The target is a DUF4258 domain-containing protein from Betaproteobacteria.

Target sequence: MSHTIQHTDAIATACRGIAMQISNHALTQMKQRAITGSTIHYLIEWGRKAYDHKGAVIRYFDKTRRIQLRKHVGASHVKQLENQLNAYVVVSTSGQIITVGHRYKRILRN

Starting nanobody, numbered sequentially along its chain: QVQLQESGGGLVQSGGSLRLSCAASRNIFSFLAMGWYRQAPGNQRELVASILRYGLTFYVDSVKGRFTISRDIAENTVYLQMNSLNPEDTAVYYCKGIVAKKPKDPEYWGKGTQVTVSS

This is the structural model for those sequences.
């Protein structure tokens, strides 16, 4: 059995994945809920992960992860994000971002 | 299980350019996100740029307009093109990969490549 190099197949497969990675629903939610692409990147990089028991992973900032975020990007940048620190993102097992939103906070924050 | 190998670092004069490469041992589309971090002596490792599986890119403010993250999916390689370098860009640059399977799945890091920008 000859060994076949499959460059073309790998490229086609990877390109198909790019177009389907953020659902139209999540894009609409980002605009409606004022959640920026920067916040999505930070949630993926440093968010706390929790299993939603439906096959997806929720990423969000708890108190510890907000401290880590400040260490990584600096206090000034975190202040720019202040209204988004309660954001969360839901990522499917295929890696698609399917939901973005805000978590309720304790009464000490608006 | 997953290996990331950086290359392309070196010494360059201020205003110069370098291109970093991060070769992955498996299909880079299996990562939710890939990106570049850097660490200067005495500092914490900081995010520089990242690219989501979807192609959406992010850059920290200090590198916007100068650095470009890209990838070659067929070669399983992520690149960081660094232009208009200055001495504050001097650091060890690390490639990072994030897998989306389970909350406990590890993040993957390369061993790093040194970038030194002289005055």
């Amino acid at each position: 059995m000859s060994h076949t190099i499959q460059h073309t197949d790998a490229i086609a497969t990877a390109c198909r994945g790019i177009a389907m990675q953020i659902s139209n629903h999540a894009l609409t939610q980002m605009k409606q809920r004022a959640i920026t692409g920067s916040t999505i990147h930070y949630l993926i990089e440093w968010g706390r992960k929790a299993y939603d028991h439906k096959g997806a992973v929720i990423r969000y900032f708890d108190k510890t992860r907000r401290i880590q975020l400040r260490k990584h990007v600096g206090a000034s940048h975190v202040k720019q994000l202040e209204n988004q620190l309660n954001a969360y993102v839901v990522v499917s097992t295929s890696g698609q971002i399917i939901t973005v939103g805000h978590r309720y906070k304790r009464i000490l924050r608006n | 299980q997953v290996q990331l190998q950086e290359s392309g670092g070196g010494l360059v004069q201020s205003g110069g350019s370098l291109r970093l490469s991060c070769a992955a041992s498996r299909n880079i589309f299996s990562f939710l996100a890939m990106g570049w971090y850097r660490q200067a002596p005495g500092n914490q490792r900081e995010l520089v740029a990242s690219i989501l599986r979807y192609g959406l890119t992010f850059y920290v403010d200090s590198v916007k307009g100068r650095f470009t993250i890209s990838r070659d999916i067929a070669e399983n390689t992520v690149y960081l093109q660094m232009n208009s370098l200055n001495p504050e860009d001097t650091a060890v640059y690390y490639c990072k990969g994030i897998v989306a399977k389970k909350p406990k799945d590890p993040e993957y890091w390369g061993k790093g490549t040194q970038v030194t920008v002289s005055s």

All structures and changes in binding described here come from computer prediction, not from experiments.

## Step 1: Positions 53 and 105

What does R53N + D105H do to the starting nanobody? The result is a far better predicted binder and becomes the running best.

In CDR2, R53 lies against target Q21 and hydrogen-bonds to the target's S94 backbone. The shorter N53 instead bonds to the Q21 side chain and the backbones of Q21 and G95. In CDR3, D105 only grazes target K49, whereas H105 rests on target V57 and V91 and hydrogen-bonds to R59. An amide suits exposed backbone, and histidine offers both a flat face and polar atoms, so either substitution could drive the gain.

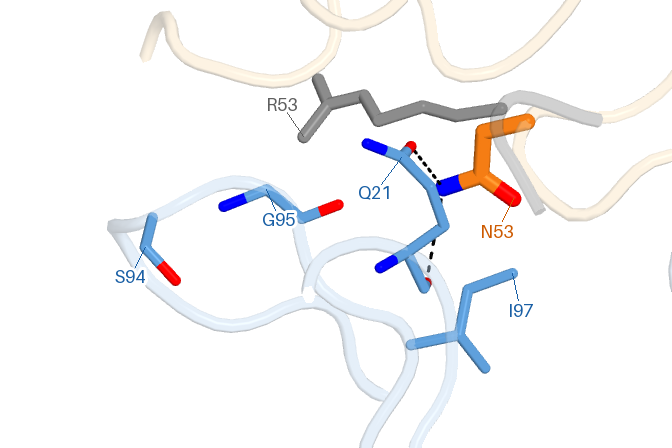
R53N near target Q21, S94 and G95, with the old side chain gray, the new one orange and target residues blue. Dashes in these pictures mark polar contacts in a single prediction; the discussion ignores those that don't recur across predictions.

## Step 2: Positions 56 and 103

How does L56F + P103A fare? Computed binding goes up, and both substitutions carry forward.

In CDR2, L56 touches target G37, and F56 extends this to S38. Such small residues plausibly leave room for a ring to lie against their helix. In CDR3, P103 only skims the target, while A103 contacts target Y51 and hydrogen-bonds to it through the backbone, perhaps helped by release from proline's rigid geometry. Their separate contributions are unknown.

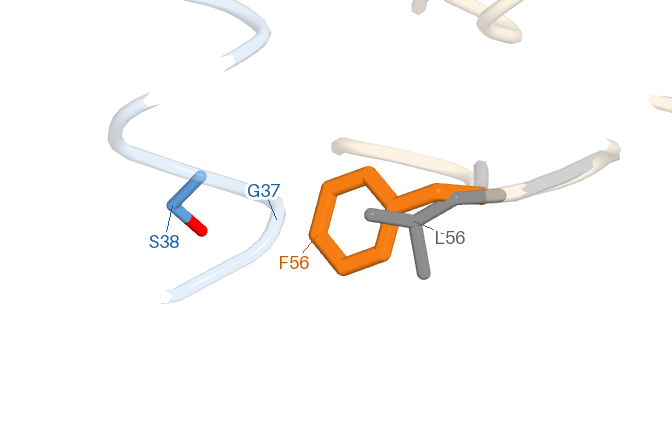
L56F beside target G37 and S38.

## Step 3: Positions 29 and 32

What follows from F29I + L32A in CDR1? The pair is strongly disfavored by the calculation, which finds no reliable binding arrangement.

In the running best, F29 lies along target G17 and Q21, and L32 meets target I44 and V91. Alanine is probably too short to reach that hydrophobic patch, though the effect of I29 cannot be separated out.

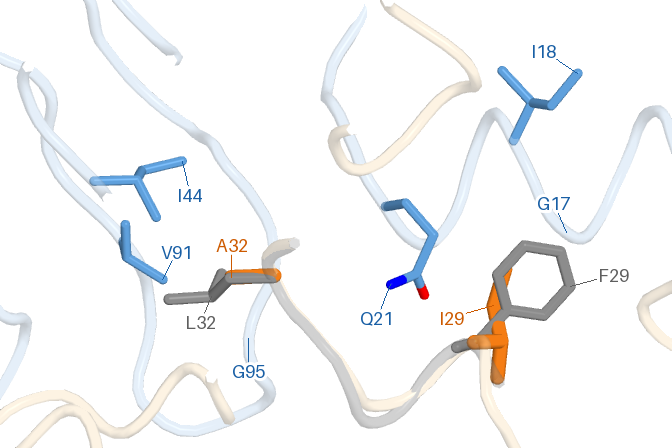
F29I + L32A overlaid on the earlier design's pose, near target G17, Q21, I44 and V91.

## Step 4: Positions 29 and 53

And F29W + N53H? This variant is predicted to bind much worse, and its placement on the target is uncertain.

Both original residues contact target Q21, and both replacements are larger. Crowding there, or loss of N53's hydrogen bonds to the target backbone, is a possible cause.

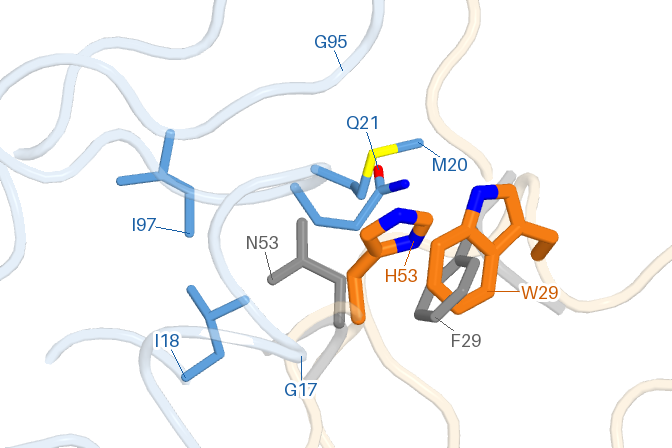
F29W + N53H around target G17, Q21 and G95.

## Step 5: Positions 29 and 98

What is the effect of F29L + I98H? It gives a poorer predicted binder than the running best.

L29 still touches target Q21 but gives up F29's contact with G17 and its backbone hydrogen bond. In CDR3, H98 keeps I98's contacts with target I44 and E45 and adds a hydrogen bond to E45. That bond may not repay putting a polar ring beside hydrophobic I44, although L29 could also be responsible.

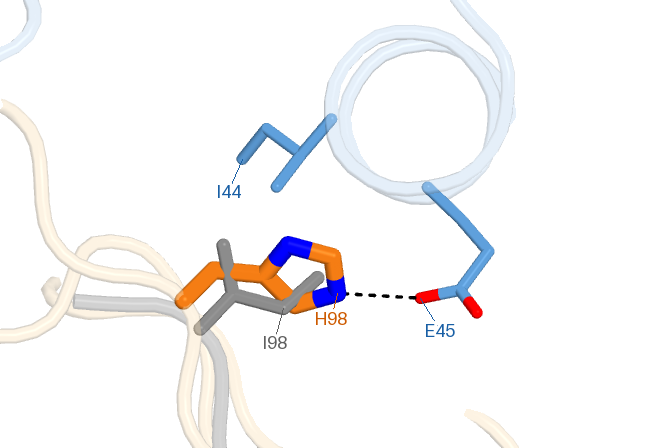
I98H beside target I44 and E45.

## Step 6: Positions 52 and 53

How does CDR2 respond to L52I + N53S? The pair is predicted to destabilize the complex.

L52 sits against target I40 and H41, while I52 shifts to H41 and I44. S53 still touches target Q21 but lacks N53's hydrogen bonds to the Q21 and G95 backbones. Serine may be too short to bridge them, though the altered fit at 52 could matter too.

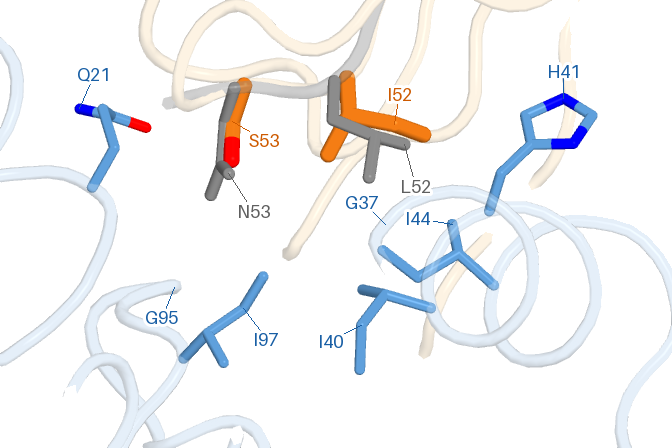
L52I + N53S among target Q21, I40, H41, I44 and G95.

## Step 7: Positions 29 and 56

What happens with F29P + F56R? Computed binding drops sharply, leaving no dependable model of the complex.

Proline removes the ring beside target G17 and Q21 and constrains the CDR1 backbone. Arginine replaces the ring over target G37 and S38 with a flexible, charged chain. Either could be the problem.

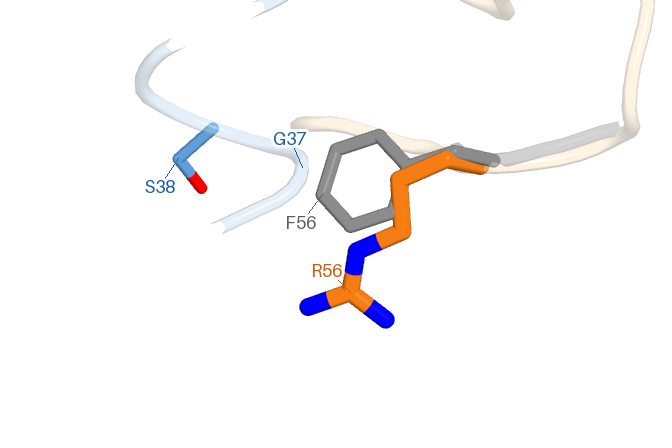
F56R overlaid on the earlier design's pose, beside target G37 and S38.

## Step 8: Position 54

What does Y54F do on its own? Computed binding is essentially unchanged, so Y54 stays.

This CDR2 tyrosine nestles against target I22 and I97. Phenylalanine keeps those contacts and also touches I40. The hydroxyl therefore appears dispensable in this hydrophobic patch.

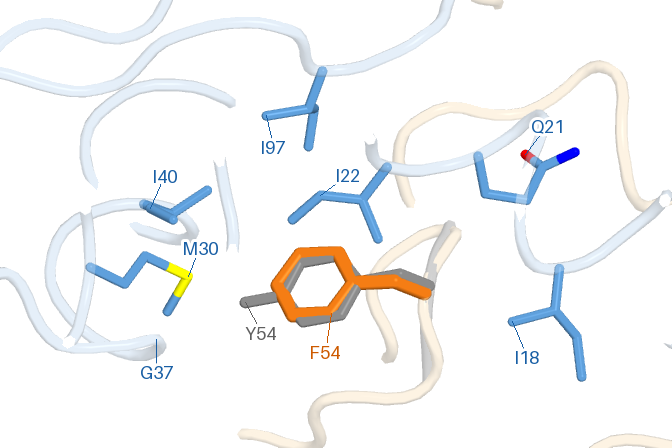
Y54F near target I22, I40 and I97.

## Step 9: Position 29

How does F29Y compare? It is predicted to bind about as well as the running best and is not kept.

Y29 reproduces F29's contacts with target G17 and Q21, including the backbone hydrogen bond. The added hydroxyl seems to be accommodated without finding a useful partner.

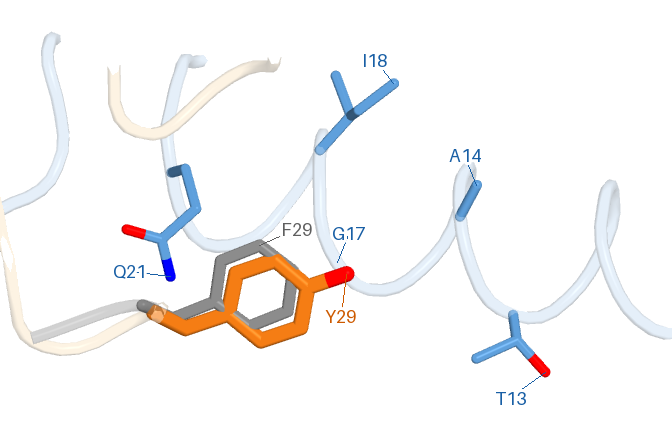
F29Y beside target G17 and Q21.

## Step 10: Position 103

What comes of A103G? This substitution is predicted to stabilize the complex and joins the running best.

The CDR3 loop trades A103's contact with target Y51 for a backbone-to-backbone hydrogen bond between G103 and target G55. Glycine's flexibility may let the loop settle more comfortably. Elsewhere, binder Y37 gains contact with target E45, N53 regains its bond to the Q21 side chain, and F56 reaches target H41, while a few other contacts lapse. The benefit may thus be spread across the interface.

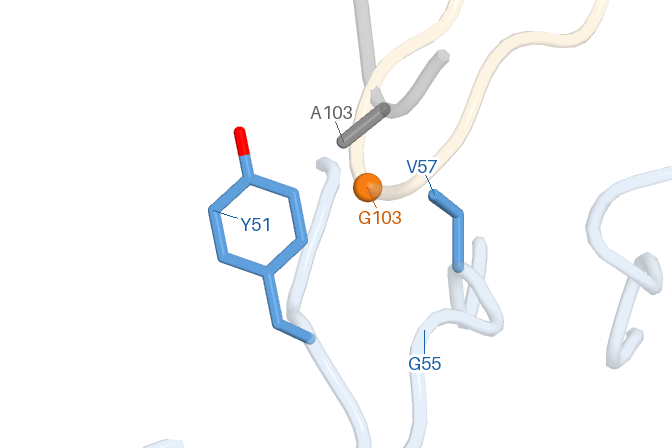
A103G near target Y51, G55 and V57.

## Step 11: Positions 50 and 58

Where does S50A + F58Y lead? It yields a much poorer predicted binder that cannot be placed with confidence.

In the running best, S50 hydrogen-bonds to target H41, and F58 leans on target H41 and Y42. Alanine cannot make that side-chain bond, and tyrosine adds a hydroxyl that may not fit. Both CDR2 changes adjoin H41, suggesting a sensitive site.

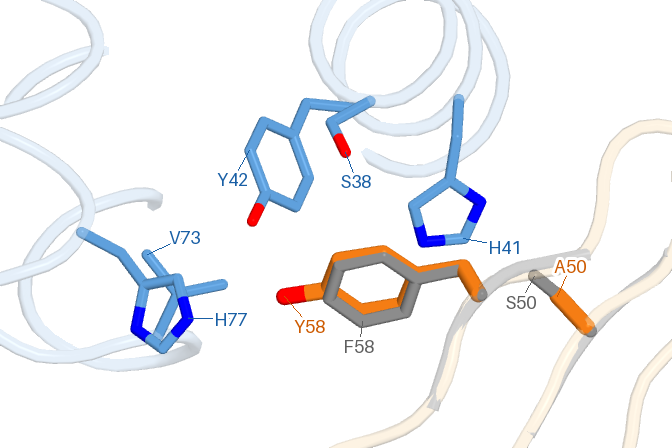
S50A + F58Y overlaid on the earlier design's pose, near target H41 and Y42.

## Step 12: Positions 98 and 103

What about I98E + G103N in CDR3? The calculation disfavors this combination.

E98 forms a salt bridge with target R59 but abandons I98's contacts with I44 and E45. N103 preserves the backbone bond to target G55 and adds contact with Y51. As in step 5, a polar residue at 98 accompanies a decline, hinting that hydrophobic contact is worth more here, but neither step isolates it.

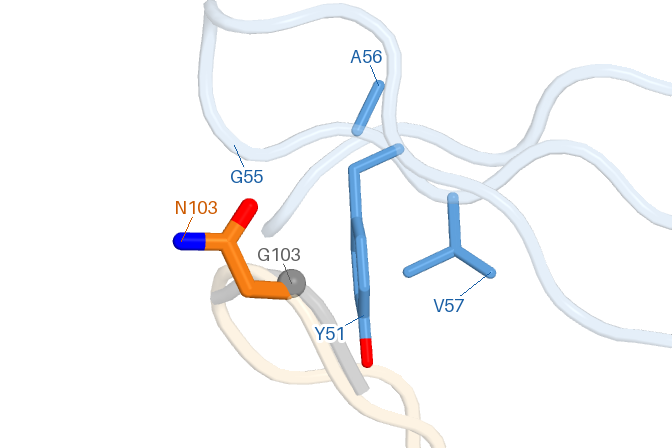
G103N near target Y51 and G55.

## Step 13: Positions 54 and 100

How does Y54D + A100K turn out? Computed binding falls steeply, and no trustworthy arrangement emerges.

Aspartate puts a charge where Y54 meets target I22 and I97, which is probably costly. In CDR3, A100 sits just within reach of target V91, S92, T93 and G95, where a long lysine might also be hard to fit.

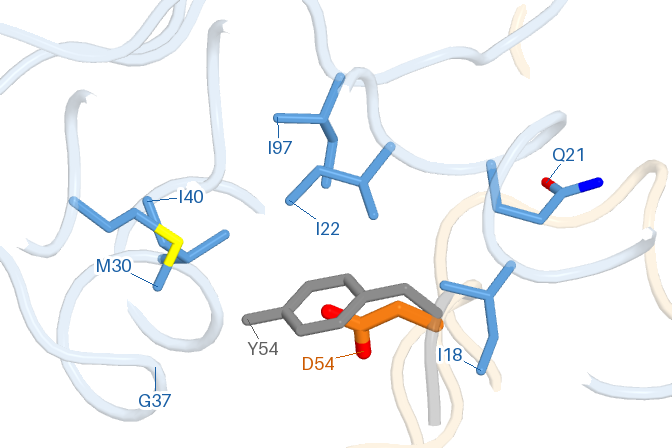
Y54D overlaid on the earlier design's pose, near target I22 and I97.

## Step 14: Positions 53 and 104

What does N53F + K104W bring? The variant is predicted to bind far worse.

F53 loses asparagine's hydrogen bonds and moves against target I22 and I97, while binder Y54 loses contact with both. The new ring appears to displace its neighbor. In CDR3, W104 only brushes target V57, as K104 does, so position 53 is the likelier cause.

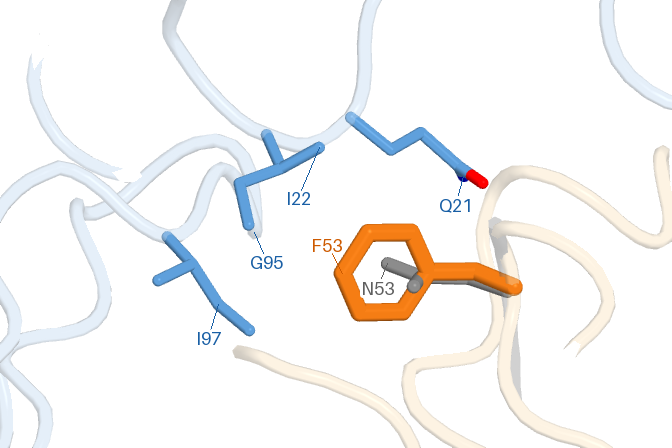
N53F among target Q21, I22, G95 and I97.

## Step 15: Positions 29 and 104

What is the result of F29S + K104G? Predicted binding holds roughly steady, and the running best stands.

F29's contact with target Q21 dwindles to a light touch with serine, and position 104 stays marginal as glycine. Neither side chain seems essential in this background. This also cautions against blaming position 29 alone for the earlier declines.

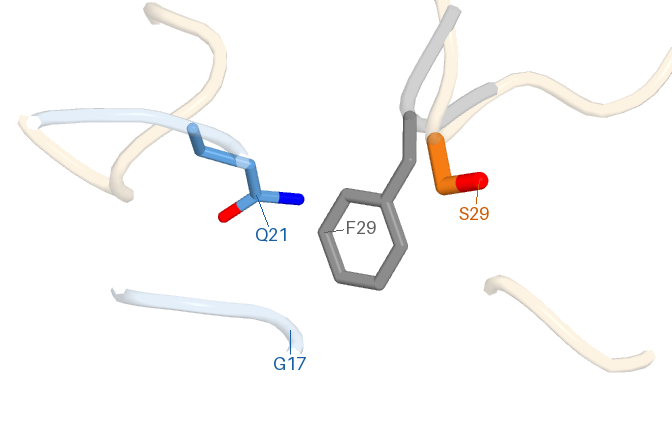
F29S beside target G17 and Q21.

## Step 16: Position 54

How does Y54L perform alone? It is predicted to destabilize the complex greatly.

L54 still touches target I22 and I97 and adds Q21. However, binder N53 loses its bond to the Q21 backbone, and binder F29 and Y37 lose close contacts with target Q21 and E45, respectively. Since phenylalanine is tolerated, hydrophobicity alone seems insufficient: an aromatic ring may hold the neighboring residues in position.

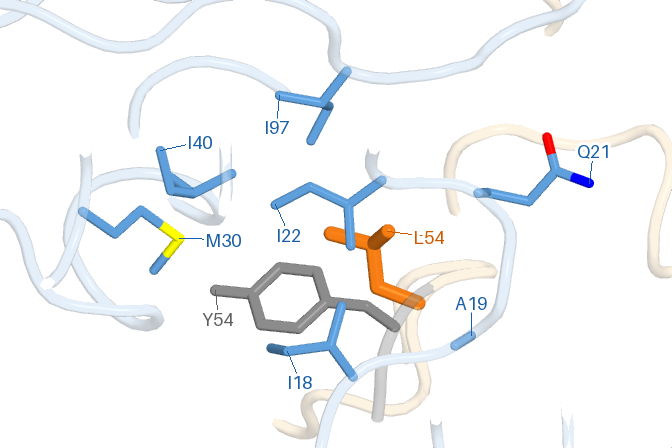
Y54L near target Q21, I22 and I97.

## Step 17: Positions 54 and 56

What happens when the substitutions are Y54L + F56A? Computed binding again lies far below that of the running best.

L54 now keeps only target I22. A56 makes a backbone hydrogen bond to target H41 but gives up the ring's coverage of G37, S38 and H41. Because Y54L alone causes a large predicted loss, the cost of F56A is unclear.

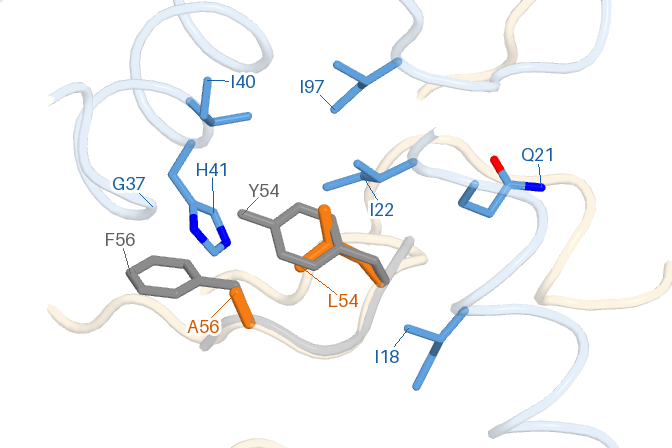
Y54L + F56A among target I22, G37, H41 and I97.

## Step 18: Positions 52 and 53

What does L52N + N53W do? It is heavily disfavored by the calculation, with no convincing bound position.

Asparagine brings a polar group to where L52 meets target I40 and H41. Tryptophan replaces the compact amide linking target Q21 and G95. Both look mismatched, and neither is tested alone.

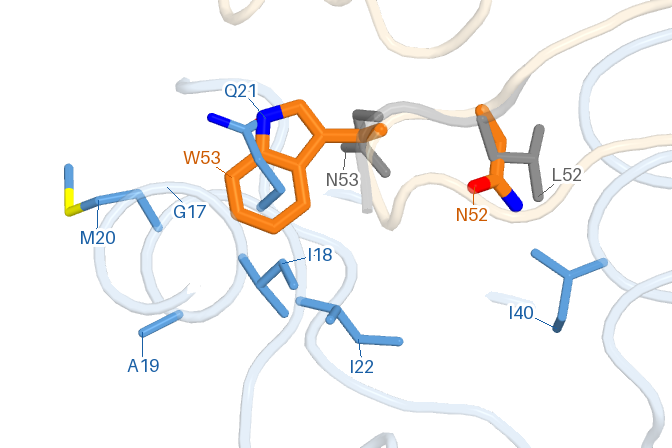
L52N + N53W overlaid on the earlier design's pose, near target Q21, I22 and I40.

## What this target wants

The best design overall comes from step 10. It differs from the start by R53N + L56F + P103G + D105H and is a far better predicted binder, with a confidently modelled interface.

Final sequence: QVQLQESGGGLVQSGGSLRLSCAASRNIFSFLAMGWYRQAPGNQRELVASILNYGFTFYVDSVKGRFTISRDIAENTVYLQMNSLNPEDTAVYYCKGIVAKKGKHPEYWGKGTQVTVSS

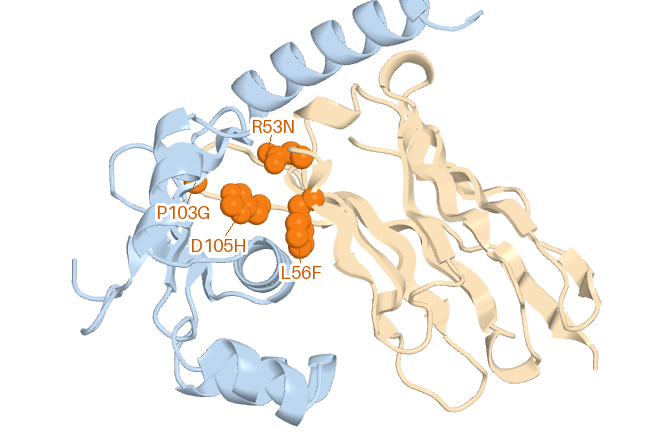
The final complex, with the target pale blue, the binder pale orange and side chains that differ from the start as orange spheres.

In CDR2, the predictions favor an aromatic ring at 54, tyrosine or phenylalanine, against target I22 and I97. They also favor N53 bonding to target Q21 and G95, and the set of S50, L52, F56 and F58 around target H41. In CDR3, they favor glycine over alanine at 103, near target G55, and H105 against target V57, R59 and V91. Binder L32 and I98 supply hydrophobic contact with target I44, while framework Y37 and CDR3 K96 engage target E45, though these last two are never varied. Positions 29 and 104 appear more forgiving.

The clearest thing to avoid is leucine in place of the ring at 54. Bulky residues at 53, a charge at 54 or 56, and polar residues at 52 or 98 are also disfavored, but only on the evidence of paired substitutions.